Substitutions in an antibody Fv directed at ribosomal protein uL18

The target was uL18, a protein of the large ribosomal subunit of Escherichia coli. Its site comprised loops rich in basic side chains and adjoining helices bearing alanines and acidic residues. All structures and binding outcomes described here were computed rather than measured.

Target sequence: MDKKSARIRRATRARRKLQELGATRLVVHRTPRHIYAQVIAPNGSEVLVAASTVEKAIAEQLKYTGNKDAAAAVGKAVAERALEKGIKDVSFDRSGFQYHGRVQALADAAREAGLQF

Starting Fv: VH: EVQLVQSGAEVKKPGESLKISCKGSGYTFIDYGIGWVRQMPGKGLEWMGDIVIDKDKAYYSEKFKVQVTISADKSISTAYLQWSSLKASDTAMYYCARINTIDDLYIDYWGQGTLVTVSS VL: DIVMTQTPLSLSVTPGQPASISCRSSQSLERKYAEDRFHWYLQKPGQSPQLLIYEVSNRFEGVPDRFSGSGSGTDFTLKISRVEAEDVGVYYCMQMKQEPYTFGQGTKVEIK

Numbering is sequential along each chain; binder residues are marked VH or VL, and unmarked residues belong to the target. In the starting model, VH covered Pro32, Arg33 and Tyr64, while the first hypervariable loop of VL (CDR-L1) reached Lys68, Asp69 and the helical surface around Glu112. Both chains engaged Lys63.

1. The VL Tyr33Gly candidate lost predicted binding strength against the starting design, which remained the incumbent. The tyrosine had lain against Ala72, Ala105, Asp108 and Ala109 and hydrogen-bonded to Glu112, whereas glycine only grazed Asp108. Neighbouring VL Ala34 also lost contact with Lys68. The small alanine side chains probably left a surface that needed a broad ring to cover it.

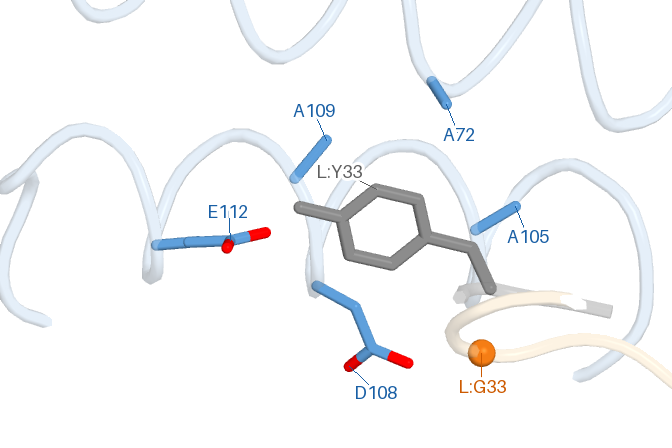
VL Tyr33Gly, with the old residue in gray, the new in orange, and target Ala72, Ala105, Asp108, Ala109 and Glu112 in blue. These views use one predicted model apiece and draw its polar contacts as dashes; the text follows the consensus of the predictions, so the two can differ.

2. For VH Asp31Tyr/VL Tyr33Phe, predicted binding was lower than the incumbent's. VH Tyr31 still touched Pro32 and Arg33 but could not form the aspartate's salt bridge to Arg33. VL Phe33 kept most of the helical packing, without the Ala105 contact or the hydrogen bond to Glu112. Each substitution thus removed a polar interaction, and either loss may have mattered.

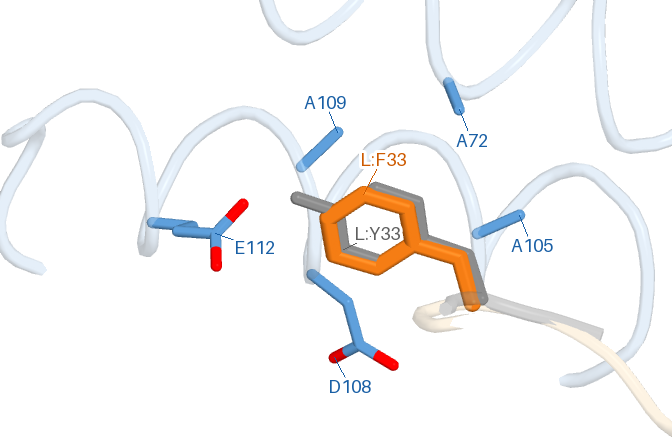
VL Tyr33Phe with target Ala72, Ala105, Asp108, Ala109 and Glu112.

3. Introduced into the incumbent, VH Lys55Asp/VL Lys32Asn greatly loosened predicted binding. VH Lys55 had donated hydrogen bonds to the backbone of Ala59, Leu62 and Lys63, and VL Lys32 had paired with Glu112. The candidate could not be placed reliably on the target, so its contacts were unknown. Aspartate would plausibly suit backbone carbonyls poorly, and asparagine cannot form a salt bridge, but the two effects were not separated.

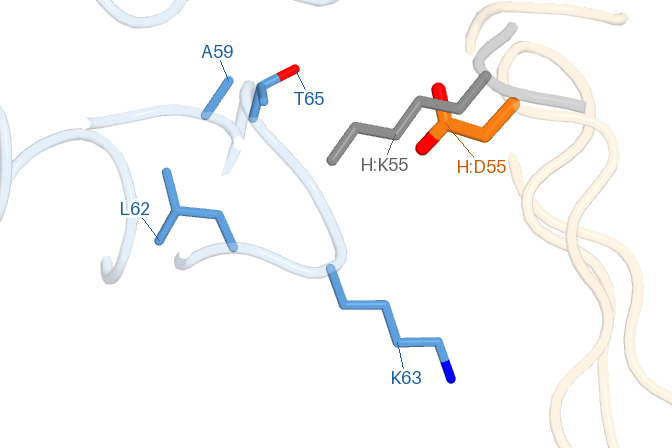
VH Lys55Asp with target Ala59, Leu62, Lys63 and Thr65.

4. Set against the incumbent, the VH Val52Ile/Asp54Glu/Thr101Ile candidate was predicted to bind more weakly. The isoleucines kept their predecessors' packing partners, including Tyr64, and VH Glu54 added a salt bridge to Arg33 and a hydrogen bond to His34. However, hydrogen bonds from VH Asp50 to Tyr64 and from VH Lys55 to the Lys63 backbone disappeared. The larger side chains may have displaced these neighbours, outweighing the gains.

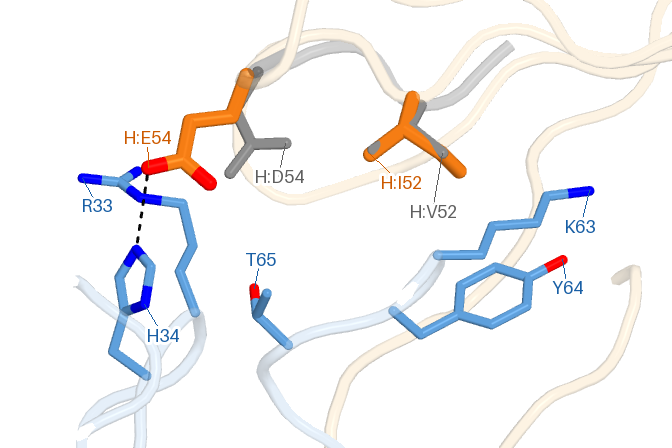
VH Val52Ile/Asp54Glu with target Arg33, His34, Lys63 and Tyr64.

5. With VL Glu99Asp, predicted binding improved, and the candidate became the incumbent. This CDR-L3 residue retained its salt bridge to Lys63 and now also packed against that lysine. Aspartate offers the same charge on a side chain one methylene shorter, which probably allowed a snugger fit.

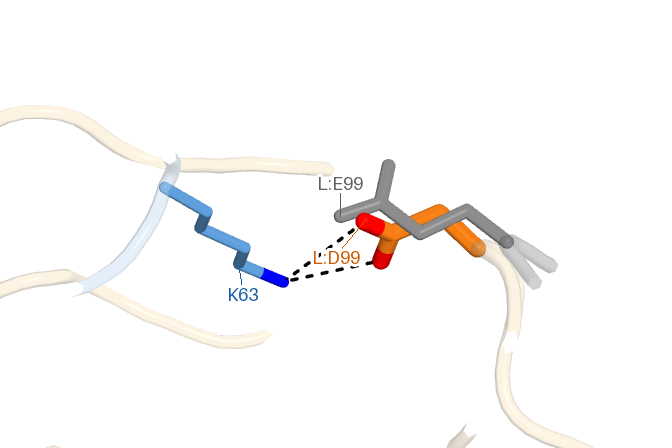
VL Glu99Asp with target Lys63.

6. The VH Lys55Arg/VH Ile107Leu/VL Ala34Gly candidate roughly matched the incumbent's predicted strength and was not retained. VH Arg55 reproduced the lysine's backbone hydrogen bonds and added packing against Ala59, consistent with either cationic donor serving there. VH residue 107 made no persistent target contact in either form, while VL Gly34 gave up most of the alanine's contact with Lys68.

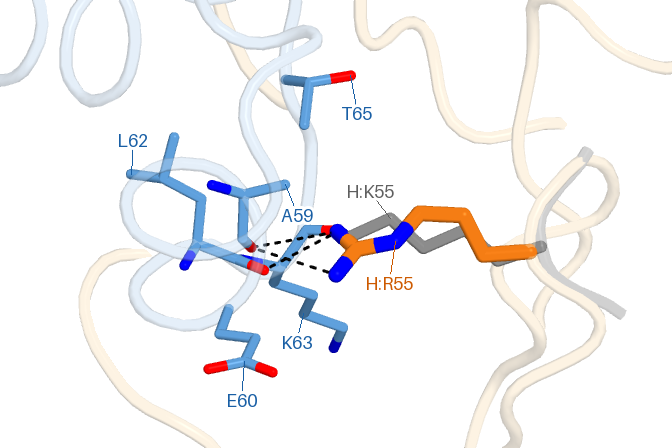
VH Lys55Arg with target Ala59, Leu62 and Lys63.

7. For VL Arg37His, computed binding was essentially steady, and the incumbent stood. The arginine's salt bridge to Asp69 gave way to a marginal contact from the shorter, largely neutral histidine, and VL Glu55 lost its bridge to Lys68. New contacts between VH Asp103 and Arg102 may have compensated, or VL Arg31 may have sufficed as a partner for Asp69.

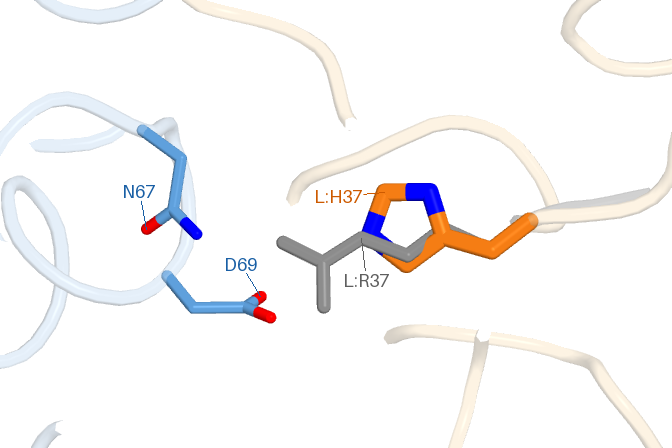
VL Arg37His with target Asn67 and Asp69.

8. Built into the incumbent, VH Lys55Arg/VH Ile99Val/VL Phe38Leu tightened predicted binding, and all three substitutions were carried forward. VH Val99 packed against Tyr64, which the isoleucine had scarcely reached. VH Arg55 preserved the backbone hydrogen bonds, and VL residue 38 had no stable target contact before or after. In CDR-H3, VH Ile102 gained a backbone hydrogen bond to Arg102, and VH Asp104 replaced VH Asp103 in bonding to the Lys68 backbone. The smaller side chains may have let this loop resettle, although no single substitution could be credited.

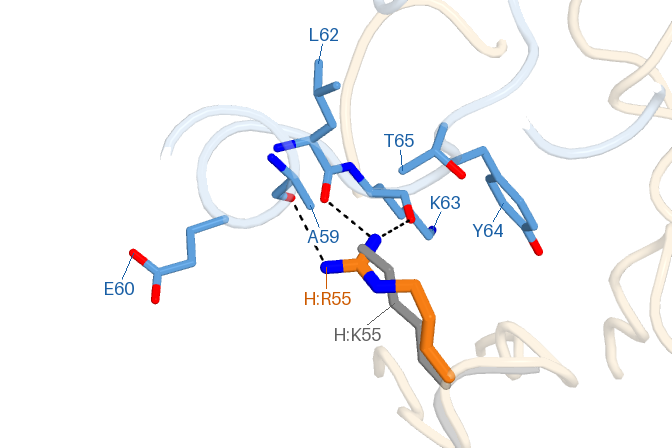
VH Lys55Arg with target Ala59, Leu62, Lys63 and Tyr64.

9. Compared with the new incumbent, VH Tyr59Val/VH Ile102Phe/VL Arg31Glu was predicted to bind about equally and was set aside. VH Val59 still contacted Lys63, and VH Phe102 still contacted Pro32, though without the backbone bond to Arg102. VL Glu31 replaced a salt bridge with a like charge beside Asp69. New backbone bonds from VH Thr101 to Asn67 and VH Asp103 to Gly66 perhaps offset the expected repulsion.

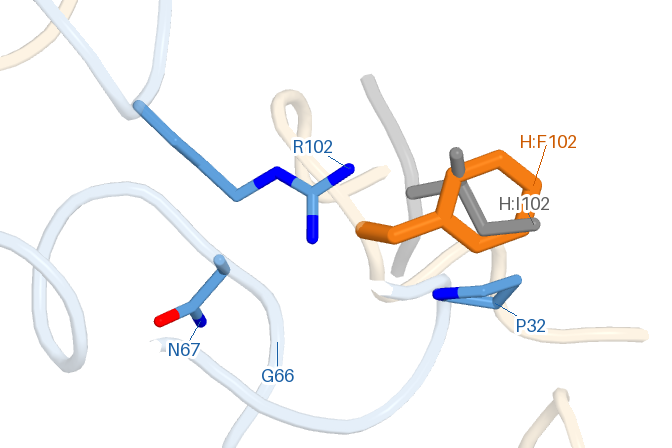
VH Ile102Phe with target Pro32, Gly66, Asn67 and Arg102.

10. With VL Glu30Lys/Ala34Gly, modelled binding held about steady, leaving the incumbent in place. The charge reversal fell at a position without lasting target contact, and removing the alanine's methyl group again reduced contact with Lys68. CDR-H3 gained main-chain hydrogen bonds with Gly66, Asn67 and Lys68 but lost the bonds from VH Ile102 to Arg102 and VH Asp104 to Lys68, an apparently even exchange.

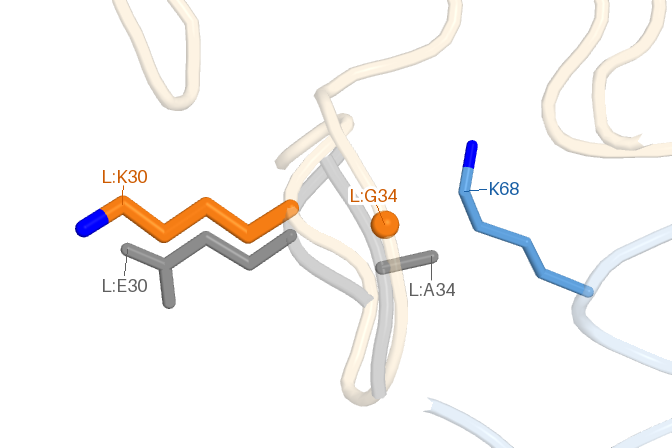
VL Glu30Lys/Ala34Gly with target Lys68.

11. The VH Val52Trp/Asp54Tyr/Asp104Tyr candidate lost a great deal of predicted strength against the incumbent. VH Trp52 lay against Tyr64 and Thr65, where valine had met Lys63 and Tyr64. VH Tyr54 reached His34 but forfeited the salt bridge that the incumbent's aspartate made with Arg33, and VH Tyr104 lost the hydrogen bond and most of the packing at Lys68. Added bulk and the removal of acidic groups probably suited this basic surface poorly.

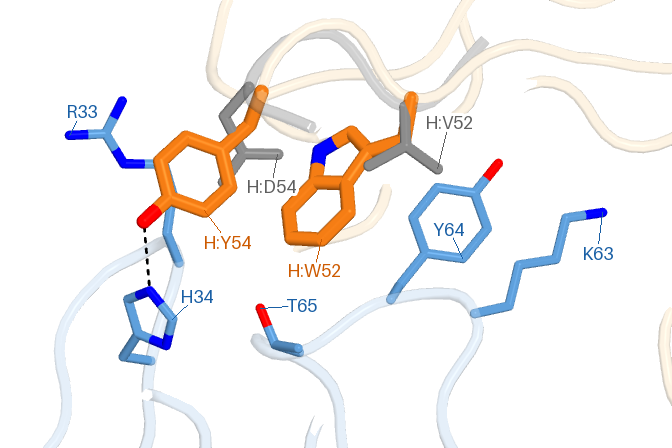
VH Val52Trp/Asp54Tyr with target Arg33, His34, Lys63, Tyr64 and Thr65.

12. For VH Gly33Ala/VL Ala34Gly, predicted binding was higher, and the pair entered the incumbent. VH residue 33 only brushed Tyr64 before and after, and VL Gly34 largely withdrew from Lys68. CDR-H3 gained main-chain bonds with Gly66, Asn67 and Lys68, but these had also appeared in candidate 10 without benefit, so the contacts did not explain the gain. The neutral results of earlier candidates containing VL Gly34 suggested a role for VH Ala33, perhaps in stiffening CDR-H1, but it was never tested alone.

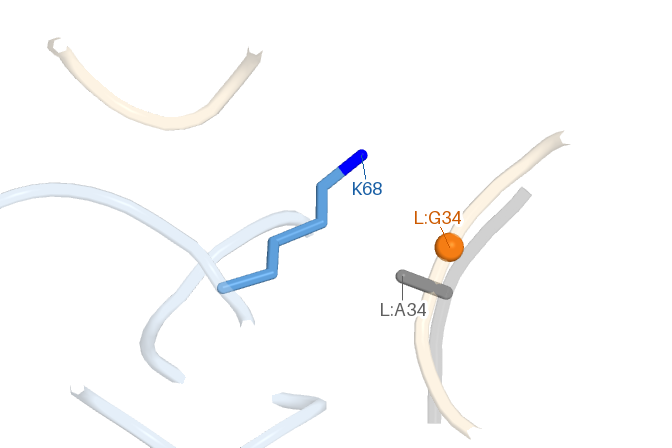
VL Ala34Gly with target Lys68.

13. Placed in the incumbent, the reversion VH Arg55Lys broadly preserved predicted binding, and arginine was kept. Lysine bonded to the backbone of Leu62 and Lys63 but lacked the arginine's contacts with Ala59. This isolated comparison indicated that, in this background, either long cationic donor sufficed.

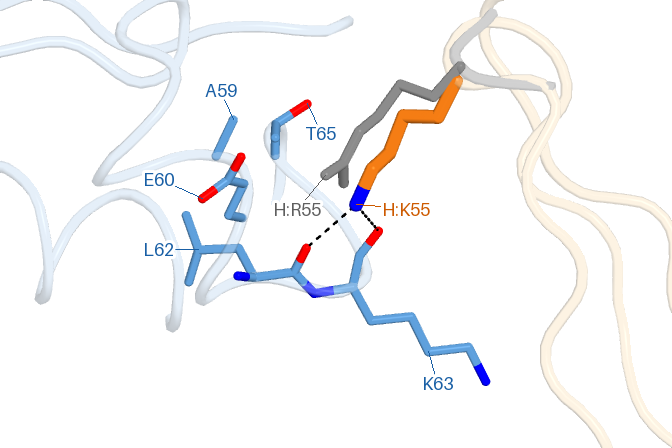
VH Arg55Lys with target Ala59, Leu62 and Lys63.

14. Relative to the incumbent, VH Ile30Thr/VH Val99Leu/VL Glu35Lys was predicted to bind more weakly and was discarded. The smaller, polar VH Thr30 lost most of the isoleucine's packing against Arg33, and adjacent VH Asp31 parted from Pro32. VH Leu99 packed against Tyr64, which the valine by then hardly touched, while VL residue 35 made no consistent contact in either form. A looser hold by CDR-H1 was a plausible cause, although CDR-H3 also lost hydrogen bonds to Asn67 and Arg102.

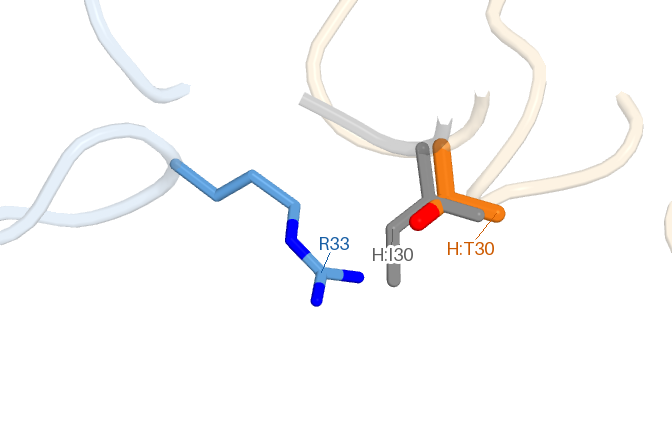
VH Ile30Thr with target Arg33.

The best design overall was candidate 12, which carried VH Gly33Ala/Lys55Arg/Ile99Val and VL Ala34Gly/Phe38Leu/Glu99Asp. It was predicted to bind far better than the starting Fv, with a confidently modelled interface.

Final Fv: VH: EVQLVQSGAEVKKPGESLKISCKGSGYTFIDYAIGWVRQMPGKGLEWMGDIVIDRDKAYYSEKFKVQVTISADKSISTAYLQWSSLKASDTAMYYCARVNTIDDLYIDYWGQGTLVTVSS VL: DIVMTQTPLSLSVTPGQPASISCRSSQSLERKYGEDRLHWYLQKPGQSPQLLIYEVSNRFEGVPDRFSGSGSGTDFTLKISRVEAEDVGVYYCMQMKQDPYTFGQGTKVEIK

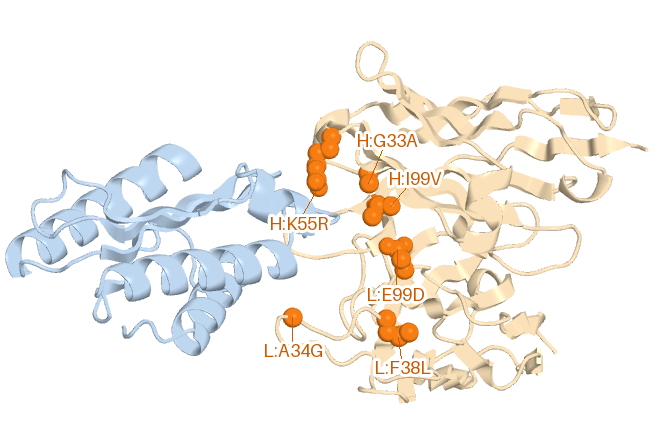
The final complex, with the target in pale blue, the binder in pale orange and side chains differing from the start as orange spheres.

The predictions favored a binder that met the target's basic residues with carboxylates: VH Asp31 and VH Asp54 at Arg33, VH Asp50 and VL Asp99 at Lys63, VH Asp103 at Arg102, and VH Asp104 at Lys68. Of these, only aspartate at VL 99 was isolated as an improvement. They also favored tyrosine at VL 33 over the alanine-rich helical surface, with VL Lys32 beside Glu112, and lysine or arginine at VH 55 to meet the target backbone. The best model kept VH Ile30 against Arg33, compact side chains at VH 52 and VH 101 against Tyr64, and the CDR-H3 main chain paired with Gly66 to Lys68.

The predictions disfavored removing the VL Tyr33 ring and, on the evidence of combined substitutions, placing an acid at VH 55, enlarging VH 52, or exchanging interface aspartates for tyrosines. Individual salt bridges to Asp69 appeared dispensable, and additional contacts did not by themselves ensure stronger predicted binding.